Editing an antibody Fv against the CBM20 domain of glucoamylase P

A tyrosine on a target loop stands out at this site, surrounded by residues from all three heavy-chain binding loops of the starting antibody. It belongs to the CBM20 domain of glucoamylase P from Amorphotheca resinae. Every structure and binding outcome here comes from a computed prediction, not a measurement.

Target sequence: VTSSCQVSITFNINATTYYGENLYVIGNSSDLGAWNIADAYPLSASAYTQDRPLWSAAIPLNAGEVISYQYVRQEDCDQPYIYETVNRTLTVPACGGAAVTTDDAWMG

Starting Fv: VH: EVQLVQSGAEVKKPGASVKVSCKASGYTFKDYAIHWVRQAPGQGLEWIGYIDPEEGYTTYRRKFQGRVTMTADTSTSTVYMELSSLRSEDTAVYYCARPLYPRHPGGLDYWGQGTLVTVSS VL: DVQVTQSPSSLSASVGDRVTITCRSSQSFSPKKAKRRFSWYLHKPGKAPQLLIYEASNRASGVPDRFSGSGSGTDFTLTISSLQPEDFATYYCQQLMAQGSTFGQGTKVEIK

Predicted complex (target, then binder):
């Protein structure tokens, strides 16, 4: 094993959706699809409620990397992707650093 | 525990309508869609459609469009599926089912016990 | 409508055998998206269907380890690593989307 490592980053975003909409995180990292929408990382609505419309995924990212990312929504296939209007950044912690969880809300 | 309890068996003549109920309990009713699936004798499972009870939004398979209506009553946590202009080929066991997750498909994890609808002259 | 082709239509096997069932979808998605939409069910006469595998490879709660799912793109596989007497059933795959859903035609698994 090399000295490089991956650190799990939890992407949490609140976004109210209709049934059948999907949310993704896309970004500069290959693990976030390298800005290719076909490879964007799908978020889970397993903890979603109407009172807290949470979408979440824990994604291993390379330690120390500066991540640019956006959230994207889409109804099932054949529908347009709708991107957030903001660009977000974070720096992945060094190996052994504290876990990072975002607390984002959809920015239309 | 999540439960879906359906109304009892029905015998109908061709041309009539049937309305099957599905009462949900053990979870927040408005957070999840309810799907309907049927199985005719000797046939496989056939998806009919779903209803999202939060807004009453529905989606139906094309072959049922115009004959099926799904509704939800949030005060009783109950979904209804009404199928009109019945034919003998509509004889089937009808199931309601809930997805594993809110908001997106993850598999239909909870199923009602099934309601036999028999259409005979 | 999406077509989902399941094979074989039936099979006979003995207790302890490894059983493999396949499904192919007419609609292609990227690998991550395709996996999220595929599930497998067990159905016995007189009972409601039972979810076995969701999102192509995740076992549903209470499903024994002998059941596993795999696949990508358009091709998906259910494997029963060591068939047990209670595994006699008809198995269905499903591509489930909010805009519509399609079950495969089913595979009846019978014991010799």
């Amino acid at each position: 094993v090399t000295s490089s490592c991956q650190v799990s980053i939890t992407f949490n975003i609140n976004a109210t959706t209709y049934y059948g909409e999907n949310l993704y995180v896309i970004g500069n990292s290959s693990d976030l699809g390298a800005w290719n929408i076909a490879d964007a990382y799908p978020l889970s609505a397993s903890a979603y409620t109407q009172d807290r419309p949470l979408w979440s995924a824990a994604i291993p990212l390379n330690a120390g990397e500066v991540i640019s990312y956006q959230y994207v929504r889409q109804e099932d296939c054949d529908q347009p992707y709708i991107y957030e209007t903001v660009n977000r950044t974070l720096t992945v912690p060094a190996c052994g650093g504290a876990a990072v969880t975002t607390d984002d809300a959809w920015m239309g | 525990e999540v439960q879906l309890v359906q109304s009892g068996a029905e015998v109908k003549k061709p041309g009539a309508s049937v309305k099957v109920s599905c009462k949900a309990s053990g979870y927040t009713f408005k957070d999840y869609a309810i799907h309907w699936v049927r199985q005719a004798p000797g046939q496989g499972l056939e998806w009919i459609g779903y209803i999202d009870p939060e807004e009453g939004y529905t989606t139906y398979r094309r072959k049922f469009q115009g004959r099926v209506t799904m509704t939800a009553d949030t005060s009783t946590s109950t979904v209804y599926m009404e199928l009109s202009s019945l034919r003998s080929e509509d004889t089937a066991v009808y199931y309601c089912a809930r997805p594993l997750y809110p908001r997106h498909p993850g598999g239909l994890d909870y199923w009602g016990q099934g309601t036999l609808v028999t259409v005979s002259s | 409508d999406v077509q989902v082709t399941q094979s074989p239509s039936s099979l006979s096997a003995s207790v302890g055998d490894r059983v493999t069932i396949t499904c192919r979808s007419s609609q292609s998605f990227s690998p991550k998206k395709a996996k999220r939409r595929f599930s497998w069910y067990l159905h016995k006469p007189g009972k409601a269907p039972q979810l076995l595998i969701y999102e192509a490879s995740n076992r549903a709660s209470g499903v024994p380890d002998r059941f596993s799912g795999s696949g990508s793109g358009t091709d998906f596989t259910l494997t029963i690593s060591s068939l047990q007497p209670e595994d006699f059933a008809t198995y269905y795959c499903q591509q489930l989307m909010a805009q519509g859903s399609t079950f495969g035609q089913g595979t009846k698994v019978e014991i010799k």

Binder residues are marked HC (heavy chain) or LC (light chain) and numbered sequentially along each chain; unmarked residues are the target's. That tyrosine, Tyr19, rests against HC Ala33, HC Tyr50, HC Asp52 and HC Pro99 and hydrogen-bonds to HC His35. Each variant is built on and compared with the working design, the best so far.

1. This variant carries HC p.Tyr57Arg, HC p.His104Gln and LC p.Gln99Ser, and is predicted to outperform the starting design. In CDR-H3, HC Gln104 keeps histidine's hydrogen bond to the Ala45 backbone, and its flexible amide also reaches the Leu43 backbone. HC Arg57 forms a salt bridge with Glu75 where tyrosine had no stable partner, while LC Ser99 turns a glancing contact with Asp76 into hydrogen bonding. Any of these could contribute, and all three edits are carried forward.

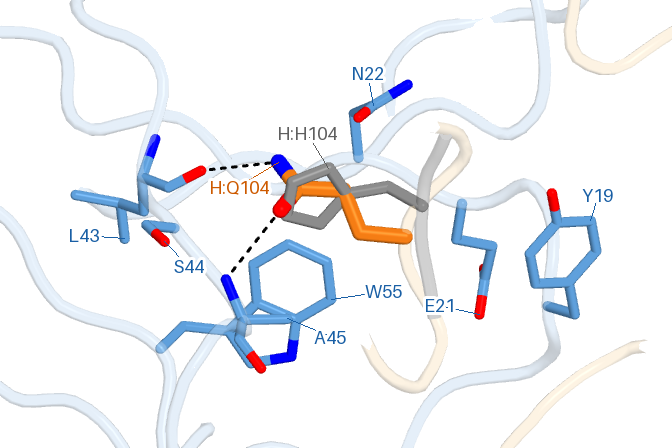
HC p.His104Gln near Leu43, Ala45 and Trp55, with the old side chain gray, the new one orange and target residues blue. In every panel, a dashed line is a polar contact in that particular model; the discussion ignores those that don't recur across predictions.

2. Introducing LC p.Lys33Arg leaves predicted affinity about the same. Like lysine, arginine at this CDR-L1 position lies against Tyr24 and hydrogen-bonds to Tyr81 and the Ile37 backbone, adding some packing against Tyr81. Either long, positive side chain seems able to do the job. The working design keeps lysine.

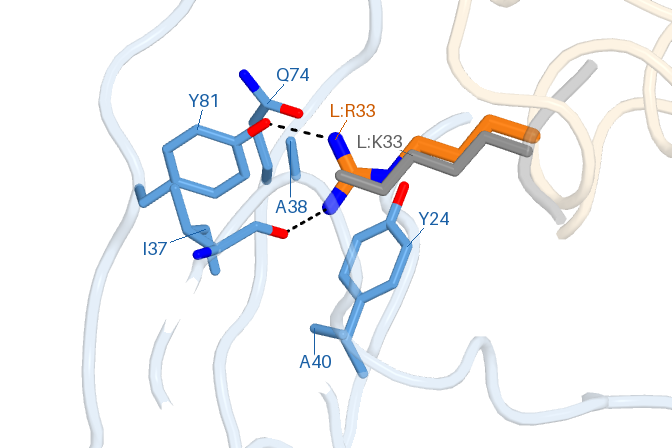
LC p.Lys33Arg near Tyr24, Ile37 and Tyr81.

3. Binding is evaluated for HC p.Ala33Pro, HC p.Arg103Lys and LC p.Arg36Thr, which together neither help nor hurt in the prediction. HC Pro33 still meets Tyr19. HC Lys103 retains Tyr48 and the backbone pairing with Gly20, but gives up Thr17 and Tyr18. The short LC Thr36 loses arginine's hold on Pro42 and Leu43. New contacts elsewhere, including HC Gln104 with Asn22, may compensate. None of the edits is kept.

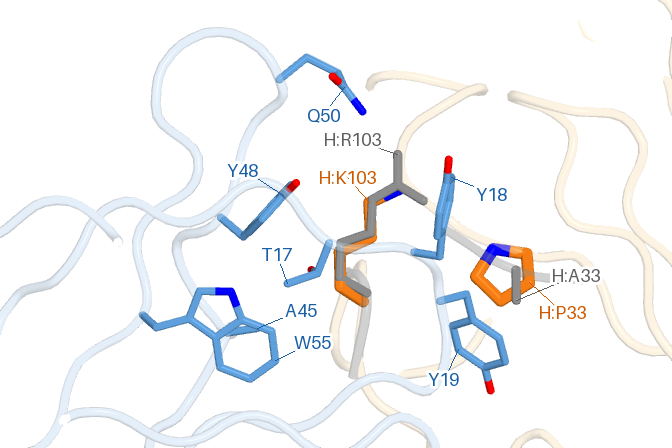
HC p.Arg103Lys and HC p.Ala33Pro near Thr17, Tyr18, Tyr19 and Tyr48.

4. Let's talk about HC p.Pro102Asn, HC p.Gln104Lys and LC p.Arg36His. They hurt predicted binding severely and are dropped. The replaced residues cover the stretch from Pro42 to Tyr48, partly through hydrogen bonds to its backbone. Disturbing them together may undo that fit, but the variant cannot be placed reliably on the target, so its contacts offer no explanation.

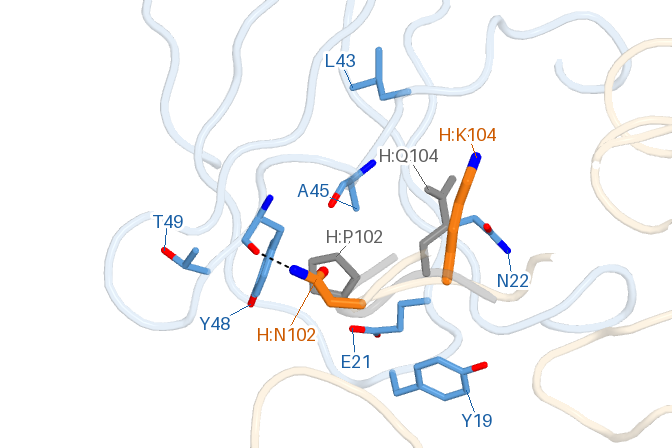
HC p.Gln104Lys and HC p.Pro102Asn with Asn22, Leu43, Ala45 and Tyr48.

5. Here the binder carries HC p.Pro102Val and LC p.Arg37Phe, and is predicted to outperform the working design. HC Val102 keeps proline's contact with Tyr48 but leaves Ala45 and Ser46. LC Phe37, like the arginine before it, only grazes Asn22. Nearby, HC Gln104 trades its Leu43 bond for one to Asn22, and HC Pro105 settles against Tyr19, so the benefit may come indirectly from how CDR-H3 sits. Both edits are kept.

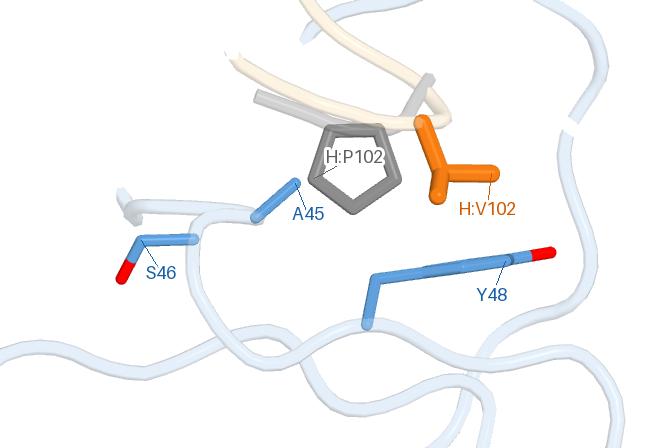
HC p.Pro102Val near Ala45, Ser46 and Tyr48.

6. Introducing HC p.Glu55Asp and HC p.Val102Met raises predicted affinity. The longer, unbranched methionine spans Tyr48 and Thr49, whereas valine reaches only Tyr48. HC position 55, in CDR-H2, makes no lasting contact with either side chain. Methionine is thus the likelier cause, although this variant does not isolate it. Both edits join the working design.

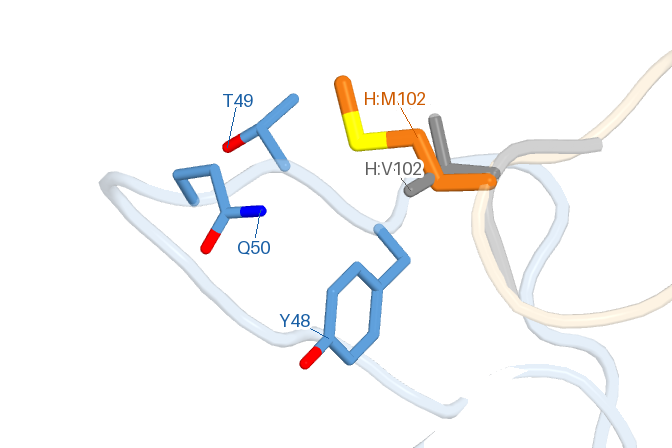
HC p.Val102Met near Tyr48, Thr49 and Gln50.

7. Binding is evaluated for HC p.Gln104His, HC p.Pro105Ser and LC p.Phe37Lys, which are predicted to hurt it. HC His104 keeps the Ala45 backbone bond but loses Asn22 and Trp55, and HC Ser105 only brushes Tyr19, where proline's ring offered a nonpolar surface. LC Lys37 gains a salt bridge with Asp76, a reminder that a new charge pair does not guarantee a net gain. The edits are set aside.

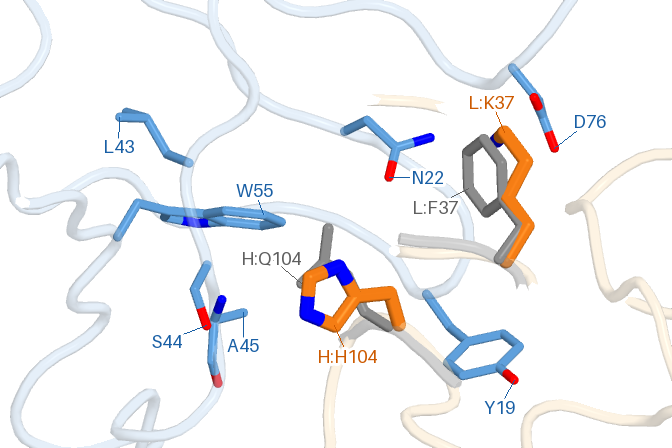
HC p.Gln104His and LC p.Phe37Lys near Asn22, Ala45, Trp55 and Asp76.

8. Let's turn to HC p.Tyr101Trp. It helps predicted binding and is kept. As a lone edit it earns the credit, yet the contacts explain little: tryptophan lies against Ser46, while tyrosine met both Ala45 and Ser46. Elsewhere, LC Lys33 regains a hydrogen bond to Tyr81. The broader ring may cover the surface better or steady CDR-H3.

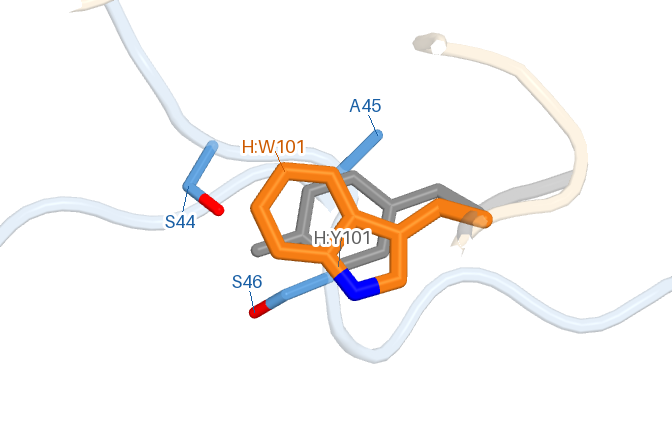
HC p.Tyr101Trp near Ser44, Ala45 and Ser46.

9. This variant carries HC p.Ala33Arg and LC p.Lys33Met, and falls far below the working design in predicted binding. HC Arg33 still touches Tyr19, but HC His35 and HC Pro99 lose their contacts with it, suggesting that the bulky arginine crowds the pocket. LC Met33 stays against Tyr24 but cannot donate lysine's hydrogen bonds to Ile37 and Tyr81. Either change could be costly, and neither is kept.

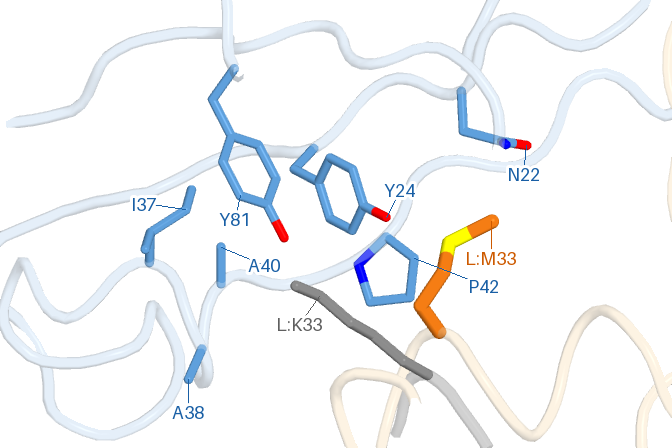
LC p.Lys33Met near Asn22, Tyr24, Ile37 and Tyr81.

10. Introducing LC p.Ser99Arg keeps predicted affinity roughly level. By now this CDR-L3 serine only skims Asp76 and Cys77, whereas arginine rests on Cys77 and forms a salt bridge with Asp78. The cost of pulling water away from these charges may cancel the gain, as may the lost bond from LC Lys32 to Asp39. Serine stays.

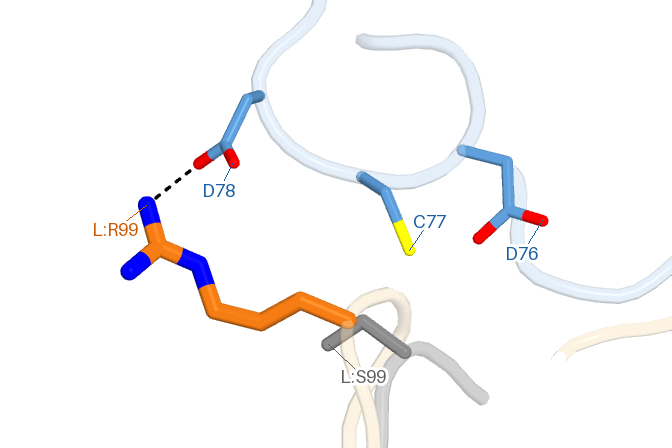
LC p.Ser99Arg near Asp76, Cys77 and Asp78.

11. Binding is evaluated for HC p.Met102Ile and LC p.Arg36Thr, which hurt it greatly in the prediction. Isoleucine holds Tyr48 but loses Thr49, and threonine gives up Pro42 and Ser44. Nearby, LC Ser30 and LC Lys32 also lose their bonds to the target backbone. The same threonine is tolerated in variant 3, so any cost it has seems to depend on the residues around it. Both edits are discarded.

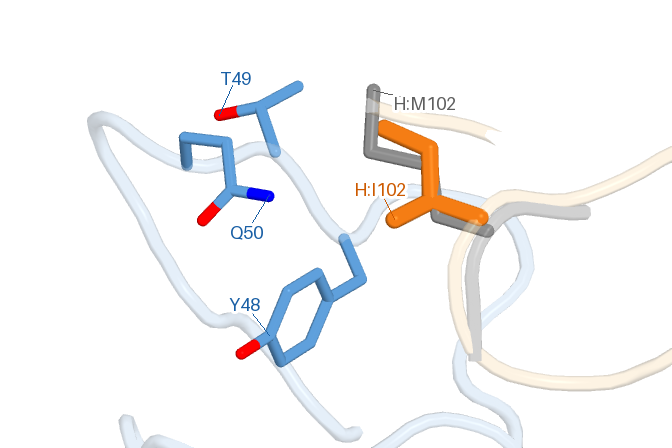
HC p.Met102Ile near Tyr48, Thr49 and Gln50.

12. Let's consider HC p.Trp101Thr and HC p.Arg103Tyr. They sharply weaken predicted binding and are not kept. One removes the large ring beside Ser46; the other puts a rigid ring where a flexible cation reached Thr17, Tyr18 and Tyr48. No trustworthy model of the complex emerges, so the loss cannot be traced to particular contacts.

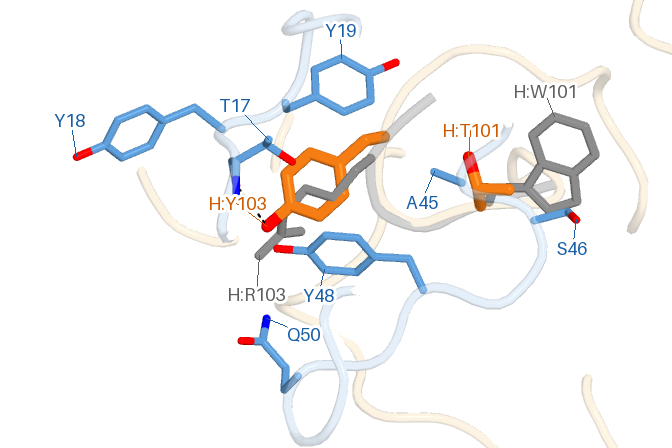
HC p.Arg103Tyr and HC p.Trp101Thr with Thr17, Tyr18, Ser46 and Tyr48.

13. Here the binder carries HC p.Arg103Lys and HC p.Gln104Glu, and roughly matches the working design in predicted binding. Lysine preserves the Thr17, Gly20 and Tyr48 contacts, though not Tyr18. Glutamate keeps the Ala45 backbone bond and meets Ser44, while losing Asn22, Leu43 and Trp55. Similar shapes apparently suffice in this pairing. The working design is unchanged.

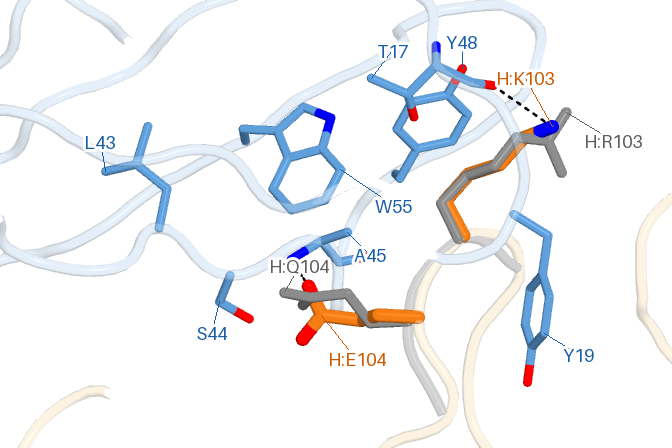
HC p.Arg103Lys and HC p.Gln104Glu near Thr17, Ser44, Ala45 and Tyr48.

14. Introducing HC p.Met102Asp and HC p.Gln104Trp lowers predicted affinity steeply. Aspartate gains a hydrogen bond to Gln50, but leaves Thr49 and places a charge against Tyr48. Tryptophan touches Asn22 and Trp55 without making any of glutamine's hydrogen bonds, and its bulk may be why HC Pro105 parts from Tyr19. Neither edit goes forward.

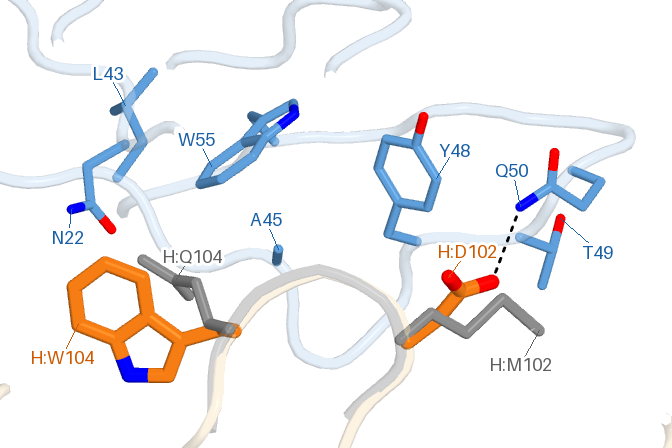
HC p.Gln104Trp and HC p.Met102Asp near Asn22, Tyr48, Gln50 and Trp55.

15. Binding is evaluated for HC p.Trp101Tyr, HC p.Met102Ile and HC p.Gln104Glu, which are predicted to hurt it. Tyrosine still meets Ser46 but reverses the favorable edit of variant 8. Isoleucine again misses Thr49. Glutamate bonds to Ser44 and Ala45 while losing Asn22, Leu43 and Trp55; since it is tolerated in variant 13, the other two edits are the likelier causes. None is kept.

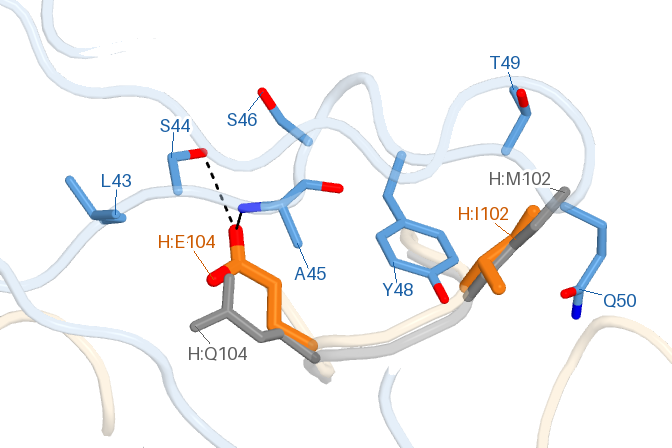
HC p.Gln104Glu and HC p.Met102Ile near Ser44, Ala45, Tyr48 and Thr49.

The best design overall is variant 8, which also carries the edits of variants 1, 5 and 6. It is predicted to bind far better than the start, with moderate confidence in the modelled interface.

Final Fv: VH: EVQLVQSGAEVKKPGASVKVSCKASGYTFKDYAIHWVRQAPGQGLEWIGYIDPEDGRTTYRRKFQGRVTMTADTSTSTVYMELSSLRSEDTAVYYCARPLWMRQPGGLDYWGQGTLVTVSS VL: DVQVTQSPSSLSASVGDRVTITCRSSQSFSPKKAKRFFSWYLHKPGKAPQLLIYEASNRASGVPDRFSGSGSGTDFTLTISSLQPEDFATYYCQQLMASGSTFGQGTKVEIK

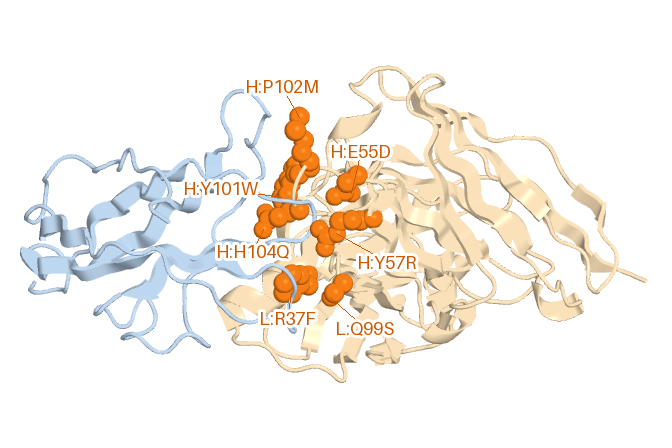
The whole final complex, with the target pale blue, the binder pale orange and side chains that differ from the start as orange spheres.

Against this target, the predictions favor a snug pocket for Tyr19, built from HC Ala33, HC His35, HC Tyr50, HC Pro99, HC Pro105 and LC Ala98. CDR-H3 carries much of the remaining interface. It does best with tryptophan at HC 101 over Ser46, a long nonpolar methionine at HC 102 across Tyr48 and Thr49, arginine or lysine at HC 103, and a slender polar side chain such as glutamine at HC 104 to bond with the Ala45 backbone. In CDR-L1, the predictions favor lysine or arginine at LC 33 beside Tyr24, Ile37 and Tyr81, with arginine the safer choice at LC 36 beside Pro42.

They argue against bulky replacements at HC 33, HC 103 or HC 104, shorter or charged side chains at HC 102, and removing hydrogen-bond donors from CDR-L1, though each warning rests on combined edits. Extra light-chain salt bridges to Asp76 or Asp78 bring no predicted net gain in the variants that add them.